# Shaping a minibinder against a Cellvibrionales thioesterase

The starting design, a 70-residue minibinder, lays an N-terminal loop and two helices against a thioesterase from Cellvibrionales.

Target: MSRNAVTTEATVAGFNELLGIQLCGYKNGVYRLELAVGPQHLHRAGSVHGGVFLALLDTVMSRSVQSDSPGVSPAPTMQLSGNFFRPLAKGRIYAEGRVINRSRKTAVAEGKLFDAQHRLLAQGGAVFLVTERKPLA

Starting design: SDEFTIPSAERWIRNFRKEIEKLKAEIARKKNASGRKTAAERAELREDKQSLRDVRRFRAQLQDELAELQ

Computed backbone of the complex, before any changes:
Amino acid sequence: MSRNAVTTEATVAGFNELLGIQLCGYKNGVYRLELAVGPQHLHRAGSVHGGVFLALLDTVMSRSVQSDSPGVSPAPTMQLSGNFFRPLAKGRIYAEGRVINRSRKTAVAEGKLFDAQHRLLAQGGAVFLVTERKPLA
Amino acid sequence: SDEFTIPSAERWIRNFRKEIEKLKAEIARKKNASGRKTAAERAELREDKQSLRDVRRFRAQLQDELAELQ
């Protein structure tokens, strides 16, 4: 069924695609994404692995930085931290990220993960190195 | 170009509307259950009511954002 060669030599399935992260976009200072929890996300005790929460936090915060400053190159994460408040074994995770501080070379973002009832699952902060995107010409 | 899209907003609103109805039904069920509630059951009911308020507020925010996109 890989008939369409969607993971051909032109593209390689990335980490977001591997996890099943669905990017939803940016509006009013907030980037949003979601993830449908599947068996591949669970640790042996049956809840979503903390590493998955961190991946979601990193992704949503990084995307918020990119969206907040469209002329800025996607920047590597310099520091990432997370606090985990509530486990989840099934359903969907809804993520929001926003830039909370910006300097010339760095951006600080905050991310939050919610369950389907808008209960807080996790919260994190990250620092990103930002540089202005060079014009092509 | 990576803007929060109308289909995404509509999907989130639809999903949270379904969850609101589930939560309302669960709250009603717990309120109408016969017998005295334990402390744990009362705490659970309070938490469900708080979740209902939070989800309703978030859905209203999403509806406002959808209106701005249209």
């Amino acid at each position: 069924m890989s008939r369409n060669a969607v993971t051909t030599e032109a593209t390689v399935a990335g980490f977001n695609e591997l996890l099943g992260i669905q990017l939803c976009g940016y509006k009013n200072g907030v980037y949003r994404l979601e993830l449908a929890v599947g068996p591949q996300h669970l640790h042996r005790a049956g809840s979503v692995h903390g590493g998955v929460f961190l991946a979601l936090l990193d992704t949503v915060m990084s995307r918020s930085v990119q969206s907040d400053s469209p002329g800025v190159s996607p920047a590597p994460t310099m520091q990432l931290s997370g606090n985990f408040f509530r486990p989840l074994a099934k359903g969907r995770i809804y993520a929001e990220g926003r830039v909370i501080n910006r300097s010339r070379k760095t951006a600080v973002a905050e991310g939050k993960l919610f369950d389907a009832q808008h209960r807080l699952l996790a919260q994190g902060g990250a620092v990103f190195l930002v540089t202005e995107r060079k014009p092509l010409a | 170009s990576d803007e929060f899209t109308i289909p995404s907003a509509e999907r989130w609103i639809r999903n949270f509307r379904k969850e609101i109805e589930k939560l309302k039904a669960e709250i009603a069920r717990k309120k109408n259950a016969s017998g005295r509630k334990t402390a744990a059951e009362r705490a659970e009911l309070r938490e469900d009511k708080q979740s209902l308020r939070d989800v309703r507020r978030f859905r209203a925010q999403l509806q406002d954002e959808l209106a701005e996109l249209q």

The binder's loop pairs with a target strand at Tyr26. Its first helix crosses target Cys24, Glu34 and Tyr94, and its second runs from the target's Ala116–Arg119 loop to Lys27.

All structures and binding changes here are computed, not measured. Each step makes swaps in the template, the best binder so far, and is compared with it.

## The second helix and the N-terminal loop

Binder Glu65 rests against target Lys27 and forms a salt bridge with Arg32. Where does E65R land relative to the template? Far below it in predicted binding. No reliable pose emerges, probably because arginine brings positive charge to an already positive patch.

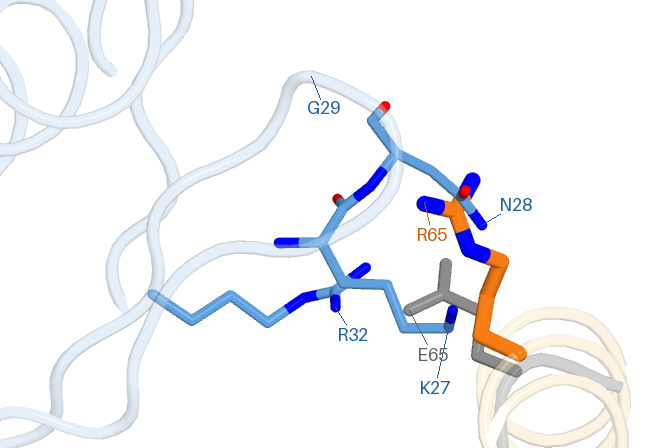
E65R overlaid on the earlier pose near target Lys27 and Arg32, with the old side chain gray, the new one orange and target residues blue. Each close-up shows one of several predicted models, with close polar atoms joined by dashes; a bond that most other predictions lack is treated as absent in the text.

Binder Glu47 forms a salt bridge with target Arg86, while Phe58 lies against target Glu96 and His118. Do E47I and F58E increase binding, decrease it or leave it unchanged? Predicted binding decreases sharply, leaving no trustworthy pose. Trading a ring for an acid beside Glu96 could be responsible, though neither swap is isolated.

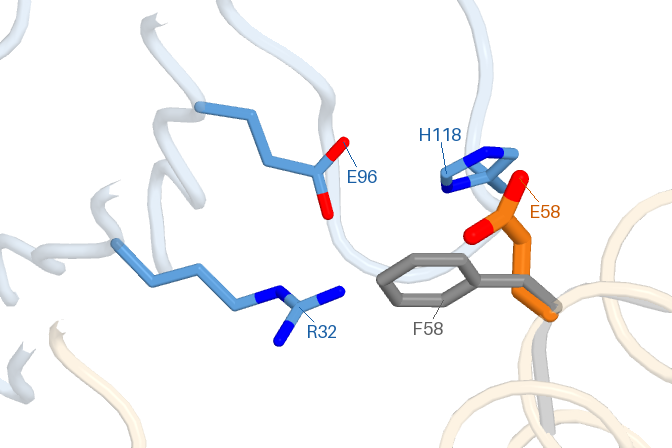
F58E overlaid on the earlier pose near target Arg32, Glu96 and His118.

Binder Ser51 hydrogen-bonds to target Arg119. Could S51A cost the binder some grip? Yes, the modelled grip loosens. Alanine only grazes target Gln117 and Arg119, and the binder's Ser8 contact and Glu47 salt bridge also disappear. The missing hydroxyl is the likely cause.

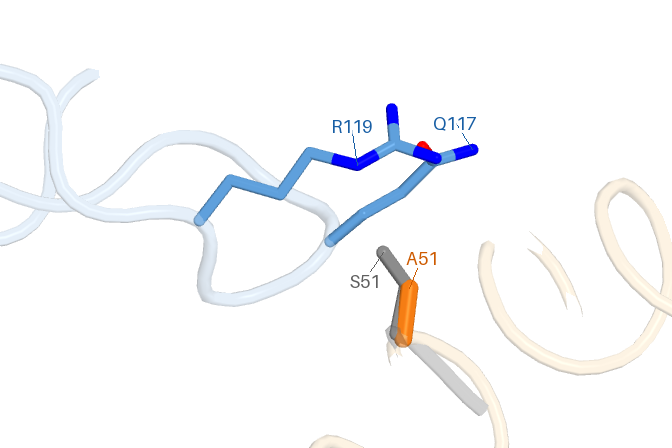
S51A beside target Gln117 and Arg119.

Binder Phe4 covers target Cys24 through Lys27 and Arg32, and pairs its backbone with Tyr26. With Phe58 still against target Glu96 and His118, do F4Q and F58T make binding tighter, looser or the same? Far looser, by prediction, with no dependable pose. Both swaps remove a broad aromatic surface, so either could be to blame.

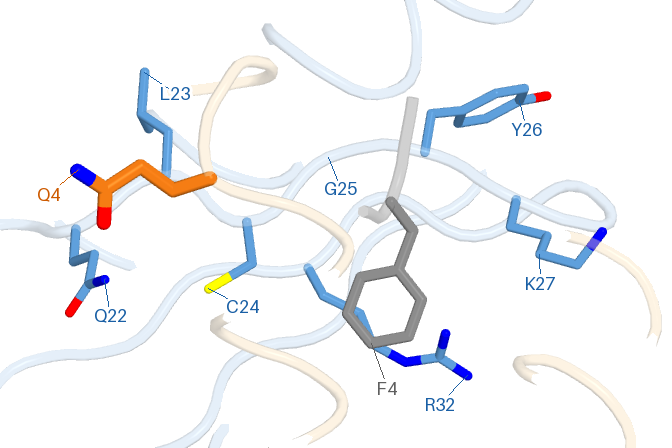
F4Q overlaid on the earlier pose near target Cys24, Tyr26 and Arg32.

Binder Asp54 just brushes target His118. Does D54S make the association less stable? No, it is predicted to become more stable, and this variant becomes the template. Serine hydrogen-bonds to His118, although binder Val55 loses contact with target Gln117. The small hydroxyl side chain seems to fit the histidine better than the carboxylate.

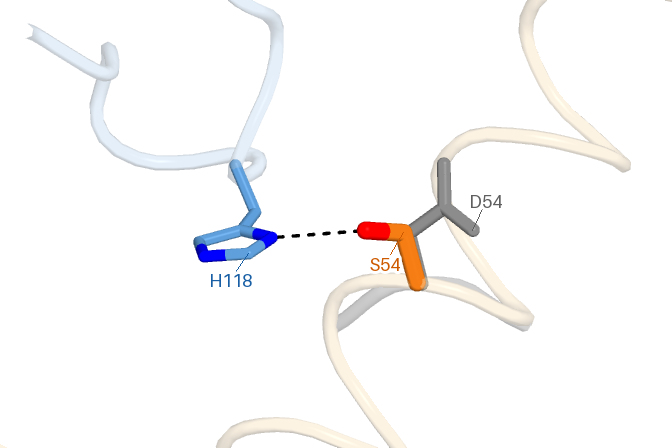
D54S beside target His118.

Binder Glu3 skims target Cys24 through Tyr26, the strand that Phe4 covers. Will a variant with E3G and F4T bind worse? Yes, far worse in the prediction, and it finds no convincing pose. Losing the ring again is a plausible cause, but glycine may also make the loop too flexible.

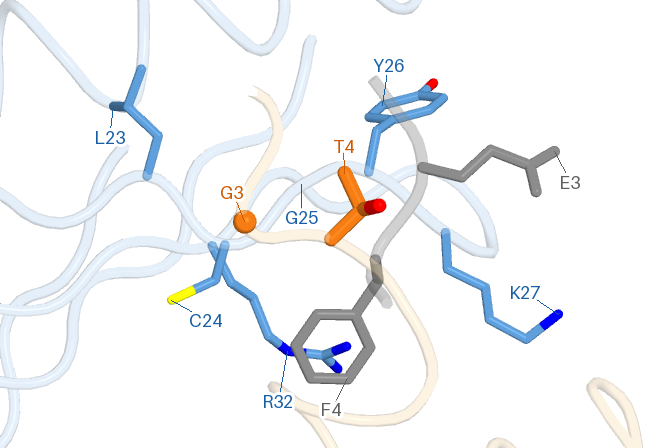
E3G and F4T overlaid on the earlier pose near target Cys24, Tyr26 and Arg32.

## Around the target's Ala116–Arg119 loop

In the first helix, binder Glu19 touches target Ala116, and Leu23 touches target Gln117. Where do E19I and L23K together land against the template? Far below it in predicted binding. Ile19 reaches both target residues, but Lys23 holds neither. Binder Asn15 trades its hydrogen bond to target Tyr94 for one to the Ala116 backbone, and binder Phe16 leaves Ala116. Either swap may have unsettled this helix.

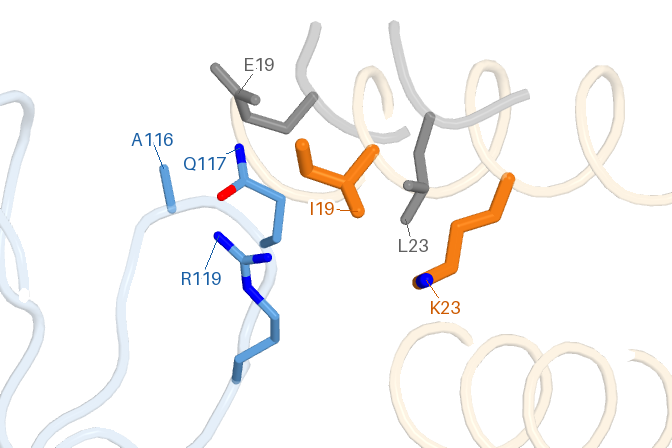
E19I and L23K near target Ala116, Gln117 and Arg119.

Binder Lys49 has no lasting target contact, while Phe58 meets target Glu96 and His118. Do K49Q and F58Y raise binding, lower it or leave it alone? They raise computed binding, and both enter the template. Tyr58 keeps the ring's contacts and adds hydrogen bonds to target Arg32 and Glu96, while Gln49 stays out of contact. The new hydroxyl is the likelier contributor, though it is not tested alone.

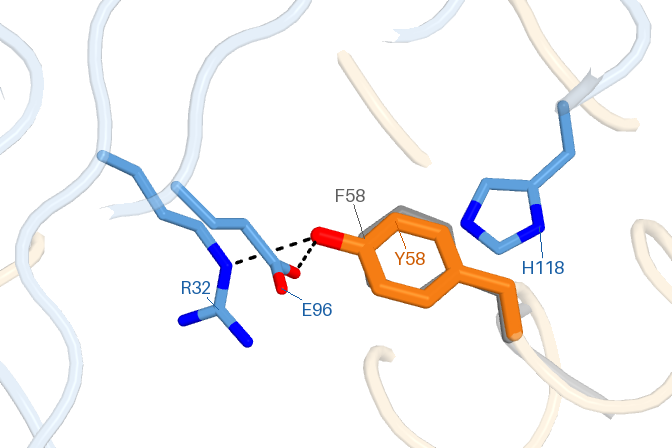
F58Y among target Arg32, Glu96 and His118.

Binder Glu19 still touches target Ala116, and Leu62 grazes target Arg32. Could E19R and L62T weaken the grip? Yes, the predicted grip loosens greatly. Arg19 reaches Ala116 and Gln117, while Thr62 loses touch. Binder Trp12 no longer nestles against target Glu34, and binder Ser51 lets go of Gln117 and Arg119. Arginine may crowd the loop, or threonine may weaken its helix.

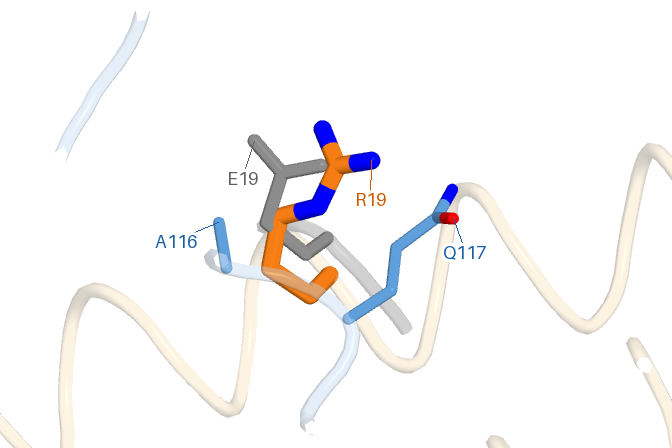
E19R beside target Ala116 and Gln117.

Binder Asp48 starts out salt-bridged to target Arg119, and Glu19 remains against target Ala116. Is binding tighter, looser or the same with E19G and D48N? Tighter, as modelled, and both are carried forward. Gly19 and Asn48 make only glancing contacts, binder Ser51 loses its hydrogen bond to the Gln117 backbone, and binder Phe4 leaves target Gly25. However, binder Phe16 now reaches target His118. Removing bulk at 19 may let the helix settle closer, but the swaps cannot be credited separately.

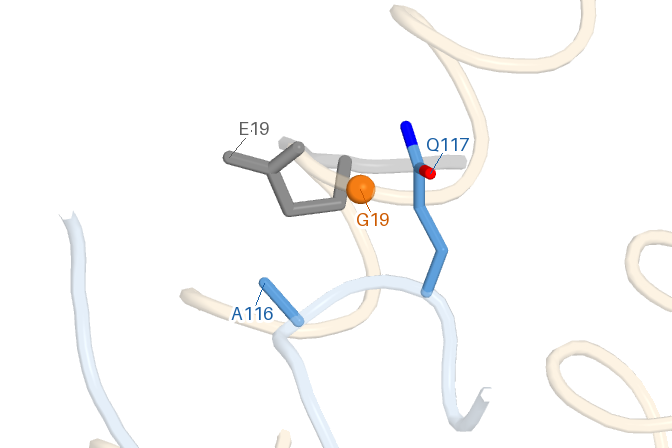
E19G beside target Ala116 and Gln117.

## The Tyr94 patch and the link between helices

Binder Asn15 hydrogen-bonds to target Tyr94, while Arg29 makes no steady contact. Do N15D and R29A destabilize the association? No, predicted stability is about the same, so the template stays. Asp15 keeps the bond and leans on Tyr94, but nearby target Glu34 shares its charge, perhaps cancelling any gain. Ala29 remains clear of the target.

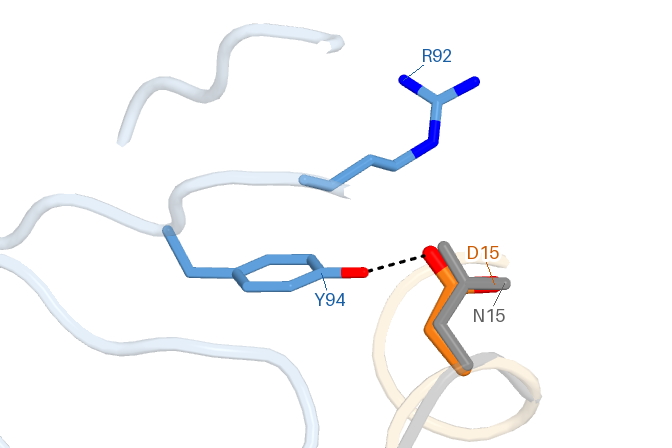
N15D near target Arg92 and Tyr94.

Binder Thr38 sits in the loop between the helices, with no regular target contact. Will the T38S variant bind worse? No, it is expected to bind about equally and is not kept. Serine also makes no contact, so the lost methyl group probably matters little.

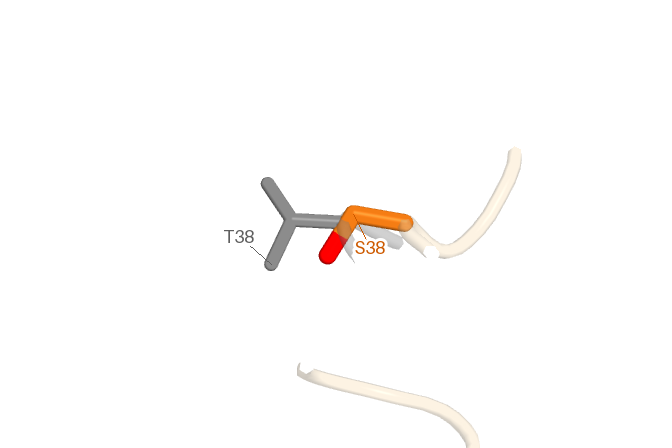
T38S, with no target residue close enough to draw.

Binder Phe16 nestles among target Tyr94, Ala116 and His118. Where does F16R fall relative to the template? Below it in computed binding. Arginine keeps only the Tyr94 contact, and binder Ser54 loses its hydrogen bond to His118. A flexible, charged chain apparently fills this space less well than a ring.

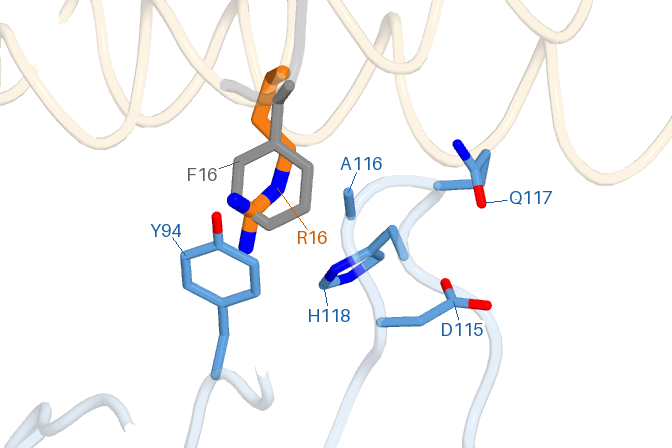
F16R near target Tyr94, Ala116 and His118.

Phe16 is back in that niche, and binder Glu47 by now has no steady target partner. Is binding increased, decreased or unchanged by F16V and E47L? Greatly decreased, the prediction says. Val16 scarcely reaches target Ala116, Leu47 makes no contact, and the bond from binder Ser54 to target His118 disappears again. Greasiness without the ring's reach seems insufficient, though E47L may contribute.

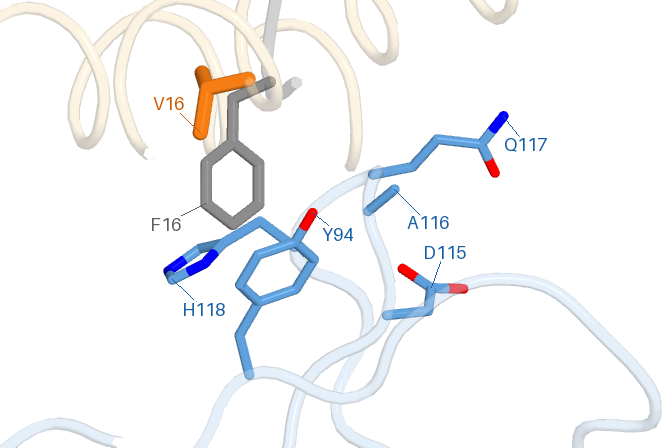
F16V near target Tyr94, Ala116 and His118.

## From target Lys27 back to Tyr94

Near the binder's C-terminus, Leu69 leans on target Lys27. Could L69I cost some grip? No, the modelled grip stays about as before, and leucine is retained. Isoleucine makes the same contact, suggesting that either shape can cover the lysine's hydrocarbon stem.

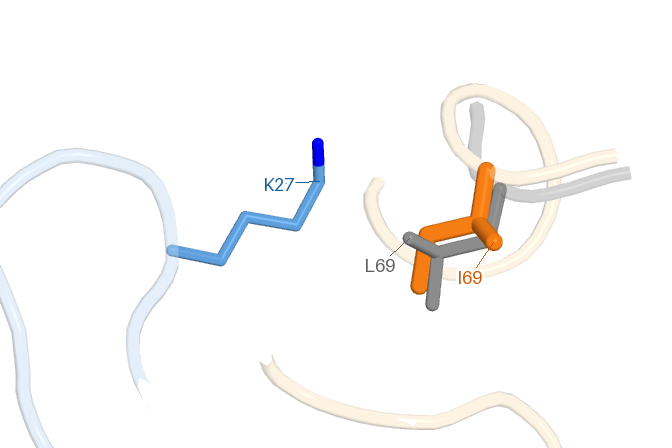
L69I beside target Lys27.

Binder Glu68 lies along target Lys27 and forms a salt bridge with it, while Glu47 remains unpaired. Do E47S and E68K give tighter, looser or similar binding? Looser, by prediction. Neither new residue holds a target contact. Replacing attraction to Lys27 with repulsion is the likely reason, although E68K is not tested alone.

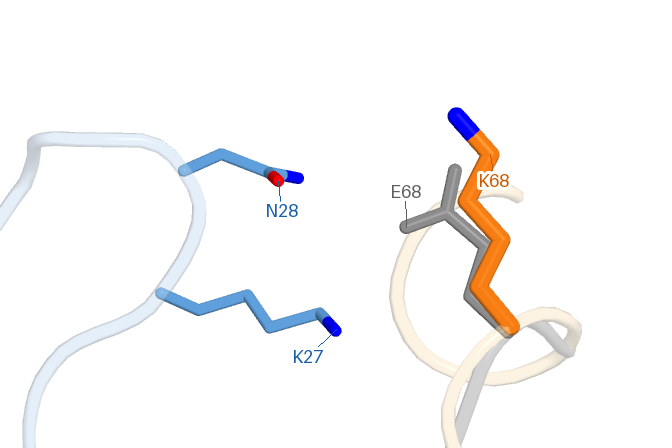
E68K near target Lys27 and Asn28.

Binder Asn15 still hydrogen-bonds to target Tyr94. Does N15D alone make the association less stable? No, computed stability hardly moves, and the template stands. Aspartate again bonds to and rests against Tyr94, close to the like charge of target Glu34. This suggests that R29A was also roughly neutral.

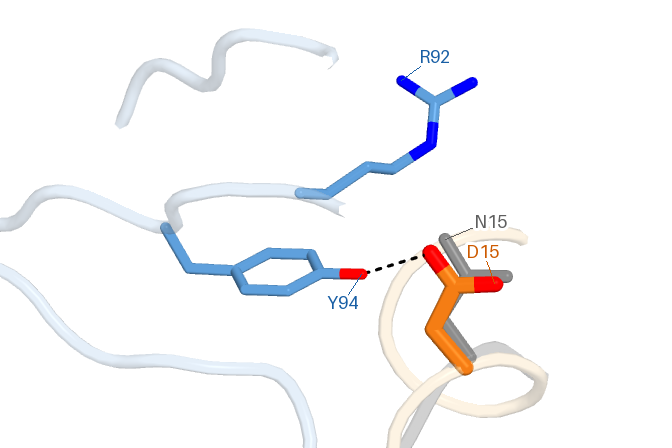
N15D alone, near target Arg92 and Tyr94.

## What this target wants

The best design carries E19G, D48N, K49Q, D54S and F58Y. It is predicted to bind far better than the start, with a confidently modelled interface.

Final design: SDEFTIPSAERWIRNFRKGIEKLKAEIARKKNASGRKTAAERAELRENQQSLRSVRRYRAQLQDELAELQ

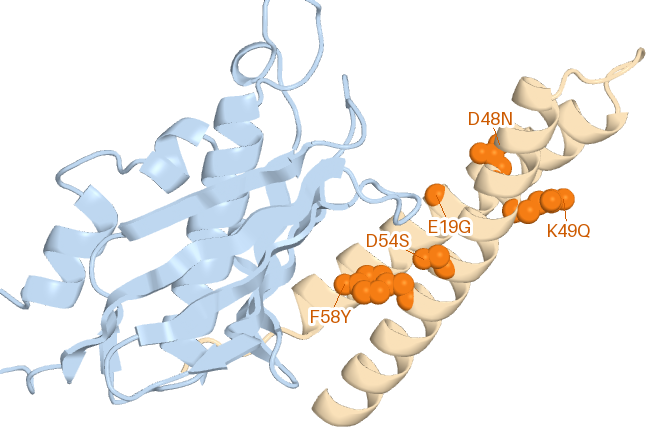
The final complex, with the target pale blue, the binder pale orange and side chains that differ from the start as orange spheres.

The predictions favor an aromatic core on the binder: Phe4 over target Cys24, Lys27 and Arg32, Phe16 among target Tyr94, Ala116 and His118, and Tyr58 hydrogen-bonded to target Arg32 and Glu96. Binder Asp2, Arg11 and Trp12 also carry the interface but are never varied.

Around this core, they favor serines at binder positions 51 and 54, facing the target's Gln117–Arg119 stretch, and acids at 65 and 68, facing target Arg32 and Lys27. Glycine at 19 with Leu23 retained also fares well, though that evidence comes from paired swaps. Binder position 15 accepts asparagine or aspartate, 38 threonine or serine, and 69 leucine or isoleucine.

The predictions argue against positive charge facing target Lys27 and Arg32, against replacing the rings at binder positions 4, 16 and 58 with non-aromatic side chains and, more tentatively, against bulk at 19.